Minibinder design against BrxF

The target is the bacterial BREX-3 system P-loop-containing protein BrxF.

Target sequence: MKLLSTLIKSFNVNMDLLKKITIPIIFCSLEPRLIKLIDECKYQKLSLNLELSKTLLKKEIHNRTQFVTDEVMEIVNSKHGPIFLIDYEMLFDPRYQIDVIKLFCELSRKTQIIVKWCGTFEDNHLIFATPDYSDYHSYNINNYQIICVN

Starting binder sequence: MSAEERFEKFLELLKEAVIDGEEYKETEKKIEEAKKTGESVVVQVDVKDLTPKEKKEIKQALKNSGIKIAVTLRNKKKNHADFFFSGDQ

Predicted starting complex, target first:
Amino acid sequence: MKLLSTLIKSFNVNMDLLKKITIPIIFCSLEPRLIKLIDECKYQKLSLNLELSKTLLKKEIHNRTQFVTDEVMEIVNSKHGPIFLIDYEMLFDPRYQIDVIKLFCELSRKTQIIVKWCGTFEDNHLIFATPDYSDYHSYNINNYQIICVN
Amino acid sequence: MSAEERFEKFLELLKEAVIDGEEYKETEKKIEEAKKTGESVVVQVDVKDLTPKEKKEIKQALKNSGIKIAVTLRNKKKNHADFFFSGDQ
Repeated sequence: MKLLSTLIKSFNVNMDLLKKITIPIIFCSLEPRLIKLIDECKYQKLSLNLELSKTLLKKEIHNRTQFVTDEVMEIVNSKHGPIFLIDYEMLFDPRYQIDVIKLFCELSRKTQIIVKWCGTFEDNHLIFATPDYSDYHSYNINNYQIICVN
Repeated sequence: MSAEERFEKFLELLKEAVIDGEEYKETEKKIEEAKKTGESVVVQVDVKDLTPKEKKEIKQALKNSGIKIAVTLRNKKKNHADFFFSGDQ
């Protein structure tokens, strides 16, 4: 039986949850209380846009797309402790053809991952961009084992 | 167009695109240092709504800039981003 995602309110987020996660938590909004809790749990901010761009810029042009998920995993695995992903819009670039929510789930198997969603949330969908942009994506949260905080 | 003129054209277009003048100044400093040292540079800036023509101009100017650079143009209003790498097609 496929487990459905969990949608919770911000007031239900506490230190016990943040210390014990085994699946990603995706924050659709953040407030000062949550920011403080995340800091107290020693989550490290990570900007994938910058780190991944550094790695890809060193590669030959024809090698820049094939190994992006491996590079992301290597970047994340090189960090100690839990990770707070904040800048990762590069992953939505259509040249990489990544299921970004699935990648977050894969990362969470080895490292506690929380994410500030960089797009919008409507009707149980995590949305990035708008349909007129080539990096547009819409993810039905019911297809993934994640915790969404709205 | 000289190499110096091509580099200055890239900076001019980037300056016009970036919303926050202080963010541009910080970014320009990084780009100028990379030009001086010959090292690669990675920058990310928040940009206004850019037309396809403006994006194409920035991409072309980046290719012609003579530096090894990756640029993220982040449009927070439209929840969209463009990623340009020197050497890309």

Nothing here is measured in a lab: every structure and every outcome is a computed prediction.

1. Mutating binder glutamine 44 to phenylalanine, alanine 70 to valine, lysine 78 to phenylalanine and phenylalanine 83 to arginine is predicted to weaken binding greatly. In the starting design, Gln44 hydrogen-bonds to target Asn49, Ala70 rests against target Leu57, Lys78 lies against target Tyr133, and Phe83 covers target Asn49, Glu89 and Met90. The variant cannot be placed reliably on the target, so its contacts are unknown and no single mutation can be blamed.

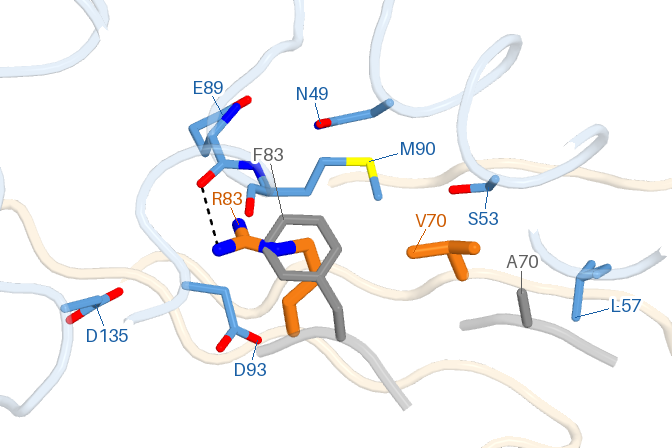
Binder phenylalanine 83 to arginine and alanine 70 to valine near target Asn49, Leu57, Glu89 and Met90, with old side chains gray, new ones orange and target residues blue. Only one of the repeated predictions is pictured each time, with dashes for its possible hydrogen bonds; the text goes by what most predictions agree on, which may be fewer bonds.

2. With binder serine 40 to arginine, alanine 70 to glutamate and lysine 78 to asparagine, the variant is expected to be a much weaker binder than the starting design. Again, no dependable complex emerges. Ser40 and Ala70 both sit by target Leu57, and a charge on the strand at 70 may suit that hydrophobic neighbor poorly. The shorter Asn78 might also lose touch with target Tyr133.

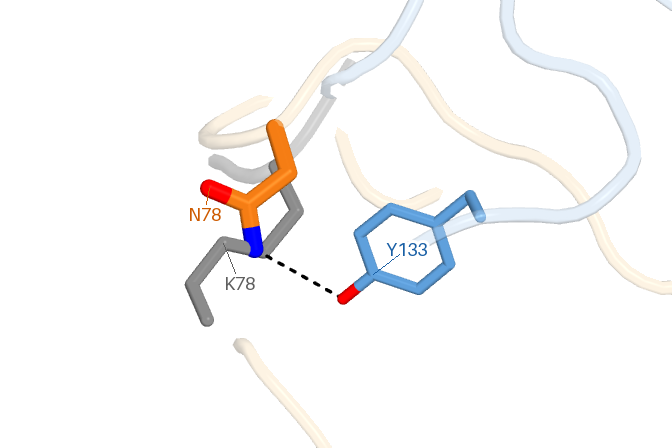
Binder lysine 78 to asparagine beside target Tyr133.

3. Binder lysine 35 to tyrosine, in the second helix, is predicted to weaken binding. Neither side chain makes a lasting contact with the target. Binder Phe85 loses its packing against target Leu57, but the contacts do not explain how the mutation causes this. The starting design remains the current lead.

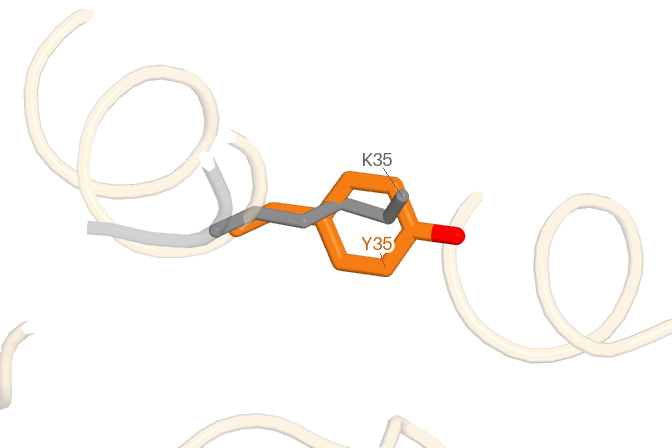
Binder lysine 35 to tyrosine, with no target residue near enough to draw.

4. Three mutations in the binder's first strand, valine 41 to leucine, valine 43 to phenylalanine and glutamine 44 to glutamate, are predicted to weaken binding. Position 41 still only grazes target Leu57, and 43 stays off the interface. Glu44 gives up the hydrogen bond to target Asn49 and brings a negative charge close to target Asp87, so repulsion is a plausible cause. Binder Asn79 also loses contact with target Cys118 and Gly119.

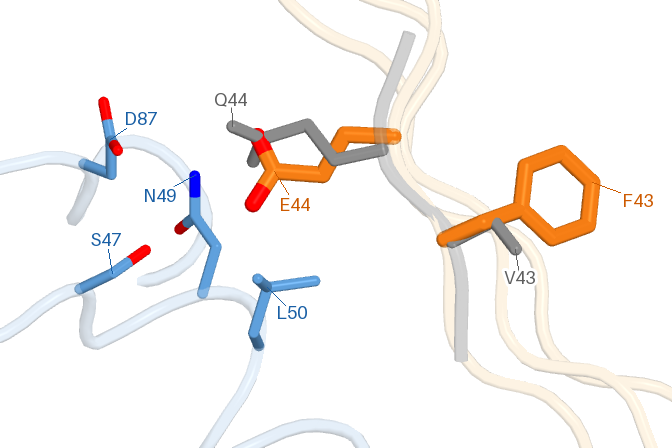
Binder glutamine 44 to glutamate and valine 43 to phenylalanine near target Asn49, Leu50 and Asp87.

5. Binder serine 40 to aspartate, lysine 55 to leucine and threonine 72 to isoleucine together give a variant expected to be a stronger binder. On the second strand, Ile72 packs against target Asn49, which threonine only brushed. Asp40 lightly touches target Leu57 and Lys58, while Leu55 loses a faint contact with target Tyr133. Binder Gln44 gains a hydrogen bond to target Asp87, and binder Phe83 trades target Asn49 and Glu89 for Ser53. The larger side chain at 72 may help, though its effect is not isolated. All three mutations enter the current lead.

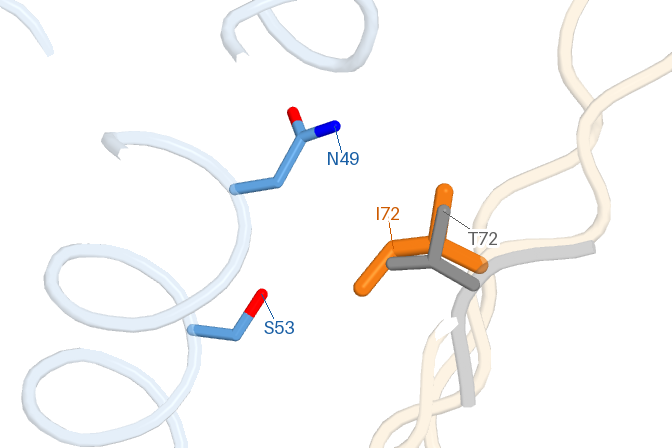
Binder threonine 72 to isoleucine beside target Asn49 and Ser53.

6. Changing binder valine 41 to alanine, phenylalanine 83 to leucine, phenylalanine 84 to histidine and phenylalanine 85 to tyrosine is predicted to weaken binding sharply. Leu83 keeps target Met90 but loses Ser53, and binder Gln44 loses its bond to target Asp87. Tyr85 meets target Leu56, Leu57 and Arg64 just as phenylalanine did. Positions 41 and 84 have little or no target contact, so changing them may instead disturb the binder's own fold.

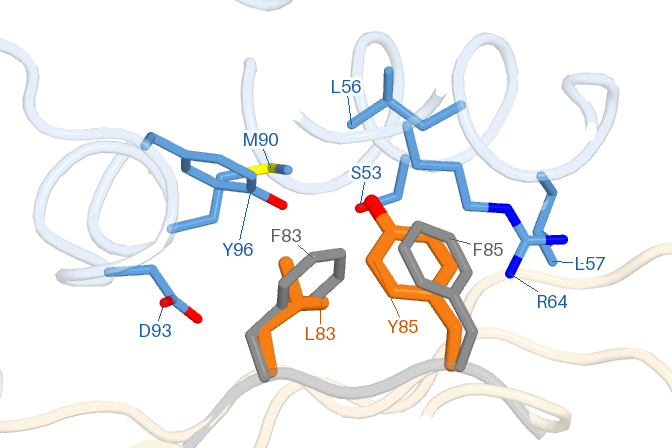
Binder phenylalanine 85 to tyrosine and phenylalanine 83 to leucine near target Ser53, Leu56, Leu57, Arg64 and Met90.

7. On its own, binder phenylalanine 83 to threonine is predicted to strengthen binding. This third-strand residue lets go of target Ser53 but keeps its packing on target Met90 and its backbone hydrogen bond to target Arg95. Binder Phe85 now reaches Ser53, and the backbone of binder Ser86 bonds to target Arg64. A compact, beta-branched side chain favors strand geometry and may let this strand settle more closely. Thr83 joins the current lead.

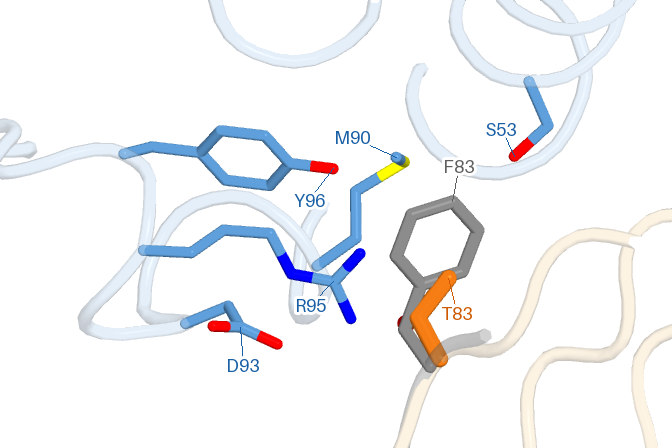
Binder phenylalanine 83 to threonine near target Ser53, Met90 and Arg95.

8. A variant with binder lysine 68 to phenylalanine, isoleucine 72 to asparagine, glycine 87 to arginine and aspartate 88 to glutamate is expected to be a weaker binder. Phe68 only skims target Leu57, where lysine packed. Asn72 still lies against target Asn49, and Glu88 preserves the salt bridge to target Arg95. Binder Arg87 bonds to the backbone of target Leu57, but it adds positive charge in a region containing target Arg64. That charge or the looser packing at 68 could be responsible.

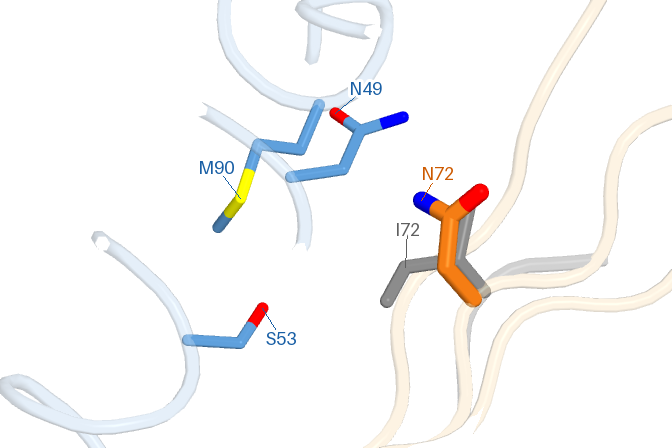
Binder isoleucine 72 to asparagine near target Asn49, Ser53 and Met90.

9. Binder valine 42 to proline leaves predicted binding about the same. The first-strand residue keeps target Leu50 and Lys54 and loses Ser53, while binder Gln44 picks up Leu50. A small nonpolar side chain seems sufficient against this target helix. The current lead keeps valine.

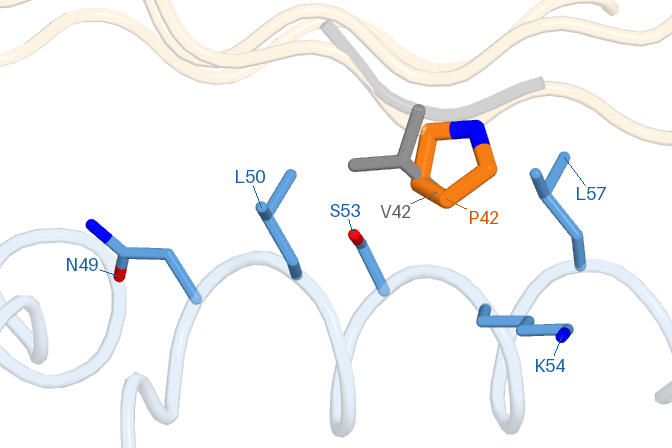
Binder valine 42 to proline beside target Leu50, Ser53 and Lys54.

10. Combining binder valine 41 to isoleucine, aspartate 49 to isoleucine, isoleucine 69 to leucine and alanine 81 to histidine is predicted to weaken binding considerably. The first three positions remain marginal to the interface. Ala81 packs on target Glu89, whereas His81 also reaches target Met90 and hydrogen-bonds to the backbone of both. Binder Gln44 loses its packing on target Asp87. The added contacts bring no net benefit, perhaps because the ring crowds a space suited to alanine.

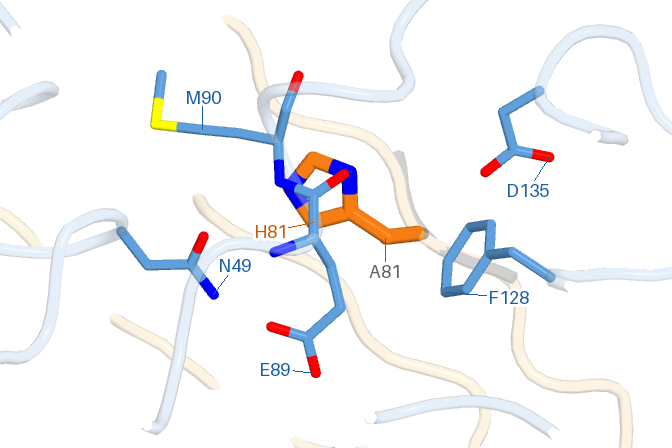
Binder alanine 81 to histidine near target Glu89, Met90 and Asp135.

11. Binder isoleucine 69 to valine makes no real difference to predicted binding. Both side chains are hydrophobic and beta-branched, and this second-strand position has only a glancing contact with target Leu57 either way. The mutation is not carried forward.

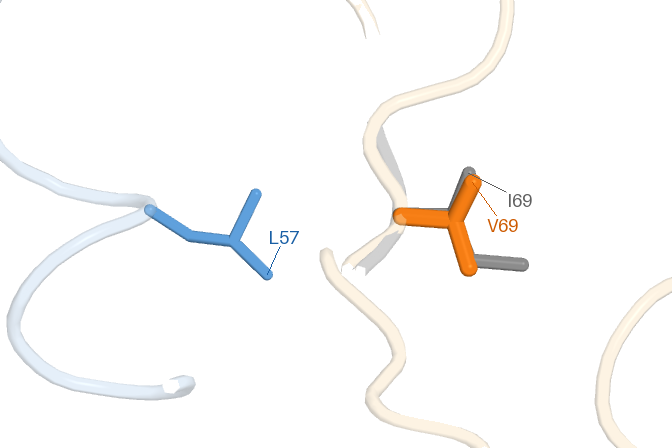
Binder isoleucine 69 to valine near target Leu57.

12. With binder arginine 74 to glutamate, the design is expected to be a weaker binder. From the second strand, Arg74 forms salt bridges with target Asp87 and Glu89. Glu74 instead places a like charge beside them, and binder Gln44 also loses hold of Asp87. A new hydrogen bond to target Asn49 and extra contacts from binder Asn79 do not compensate. This single mutation suggests that the acidic patch prefers a positive partner.

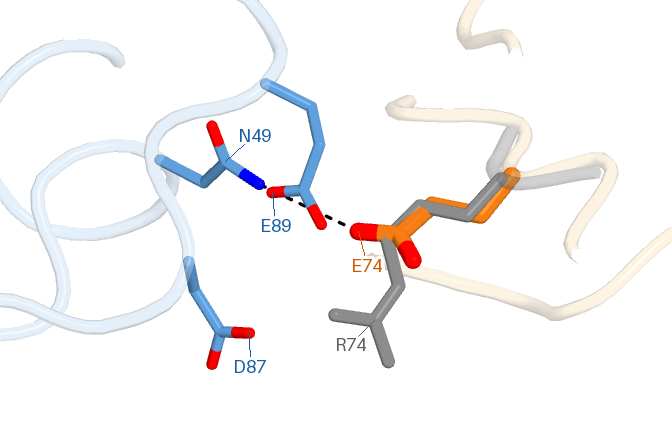
Binder arginine 74 to glutamate near target Asn49, Asp87 and Glu89.

13. Binder lysine 77 to glycine, histidine 80 to threonine and alanine 81 to phenylalanine are together predicted to weaken binding substantially. Position 77 stays clear of the target. Thr80 keeps the hydrogen bond to target Asp135 but no longer packs against it. Phe81 spreads across target Asn49, Glu89 and Met90, while binder Gln44 loses target Asp87 and binder Asn79 loses target Gly119. As with histidine, a ring at 81 may push neighboring contacts apart, though neither ring is tested alone.

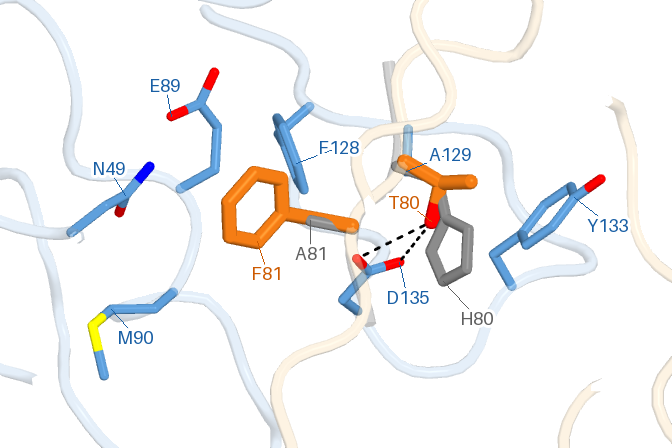
Binder alanine 81 to phenylalanine and histidine 80 to threonine near target Glu89, Met90, Tyr133 and Asp135.

14. Binder aspartate 88 to glutamate, in the C-terminal loop, leaves predicted binding essentially unchanged. Either acid forms a salt bridge with target Arg95, which suggests that the loss in variant 8 involves its other mutations. The current lead keeps aspartate.

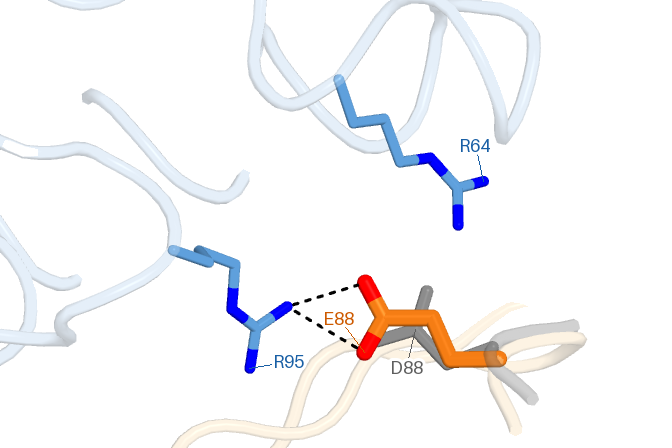
Binder aspartate 88 to glutamate near target Arg64 and Arg95.

15. Mutating binder arginine 74 to methionine, histidine 80 to glutamine, phenylalanine 85 to leucine and serine 86 to asparagine is predicted to weaken binding greatly. Met74 touches target Glu89 but cannot form salt bridges, and Gln80 lacks histidine's hydrogen bond to target Asp135. Leu85 keeps target Leu56 and Leu57 while exchanging Ser53 for Arg64, and Asn86 retains the backbone bond to Arg64. The lost polar interactions are the likeliest explanation.

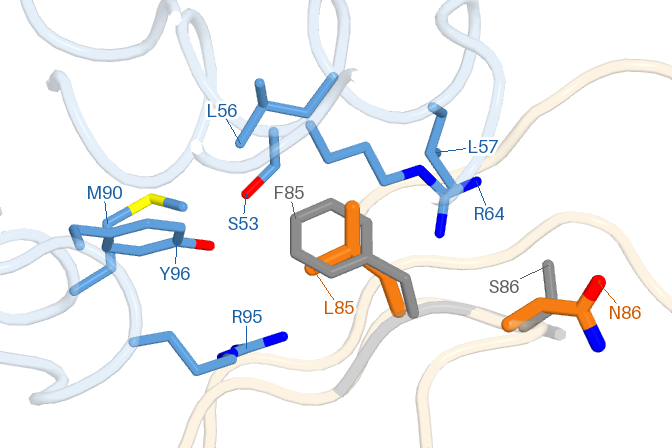
Binder phenylalanine 85 to leucine and serine 86 to asparagine near target Ser53, Leu56, Leu57 and Arg64.

16. A variant with binder tyrosine 24 to phenylalanine, leucine 55 to lysine, glycine 87 to aspartate and aspartate 88 to glutamate is expected to be a stronger binder. Helix positions 24 and 55 make no stable target contact. Binder Asp87 and Glu88 both pack on target Ile61 and form salt bridges with target Arg64, and Glu88 keeps target Arg95. Binder Ser86 loses its backbone bond to Arg64. Since Glu88 alone is neutral, the added acid at 87, or the pair together, probably explains the gain. All four mutations enter the current lead, restoring the original Lys55.

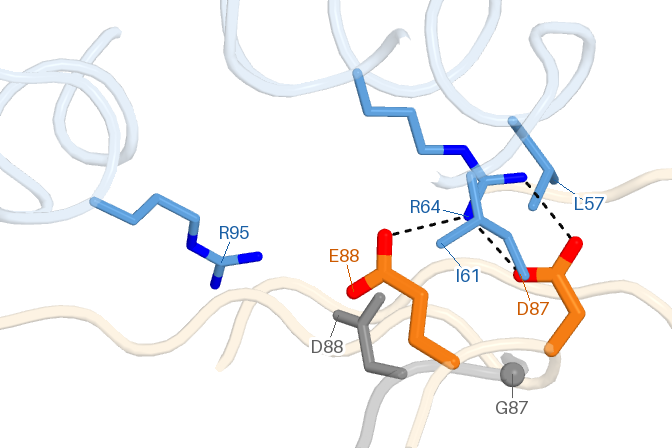
Binder aspartate 88 to glutamate and glycine 87 to aspartate near target Ile61, Arg64 and Arg95.

17. Binder isoleucine 72 to threonine, arginine 74 to phenylalanine, threonine 83 to serine and glutamate 88 to isoleucine are predicted to weaken binding sharply. Thr72 loses target Asn49, Ser83 loses target Met90, and Phe74 touches target Glu89 without any charge pairing. Ile88 gives up the salt bridges to target Arg64 and Arg95, and binder Asp87 also releases Arg64. A new salt bridge between binder Asp40 and target Lys58 does not offset these losses, whose separate costs are unknown.

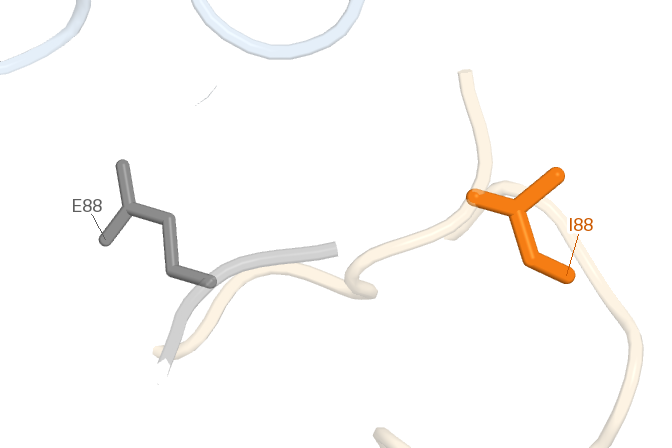
Binder glutamate 88 to isoleucine, with the old binder overlaid on the new pose and no target residue near enough to draw.

The best design overall is variant 16, which has a confidently modelled interface and is expected to be a much stronger binder than the starting design.

Final binder sequence: MSAEERFEKFLELLKEAVIDGEEFKETEKKIEEAKKTGEDVVVQVDVKDLTPKEKKEIKQALKNSGIKIAVILRNKKKNHADTFFSDEQ

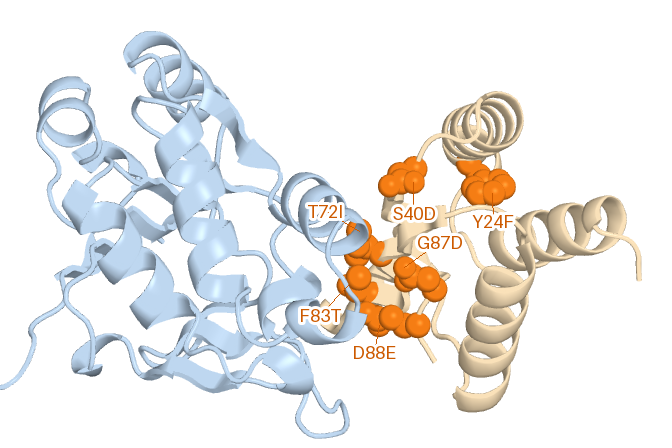
The final complex, with the target pale blue, the binder pale orange and side chains that differ from the start shown as orange spheres.

The predictions favor a binder that matches both charged regions of BrxF: arginine at binder position 74 for target Asp87 and Glu89, and acids at binder positions 87 and 88 for target Arg64 and Arg95. Between them, the third strand does well with a compact threonine at 83 against target Met90 and phenylalanine at 85 against target Leu56 and Leu57. Binder Asn79 and Ala81 make backbone hydrogen bonds to target Ala129 and Asp135, while binder His80 engages target Tyr133 and Asp135. On the other strands, the favored design has a small nonpolar residue at 42 against target Leu50 and Lys54, lysine at 68 against target Leu57, and neutral glutamine at 44 and isoleucine at 72 beside target Asn49.

The predictions argue against acids at binder positions 44 and 74, uncharged replacements at 74 or 88, arginine at 87, rings at 81, and replacing Ala70 or His80. Of these warnings, only the acid at 74 is tested alone, so the rest are less certain. Extra contacts are not enough in themselves, and even a mutation away from the interface, as at binder position 35, can weaken predicted binding.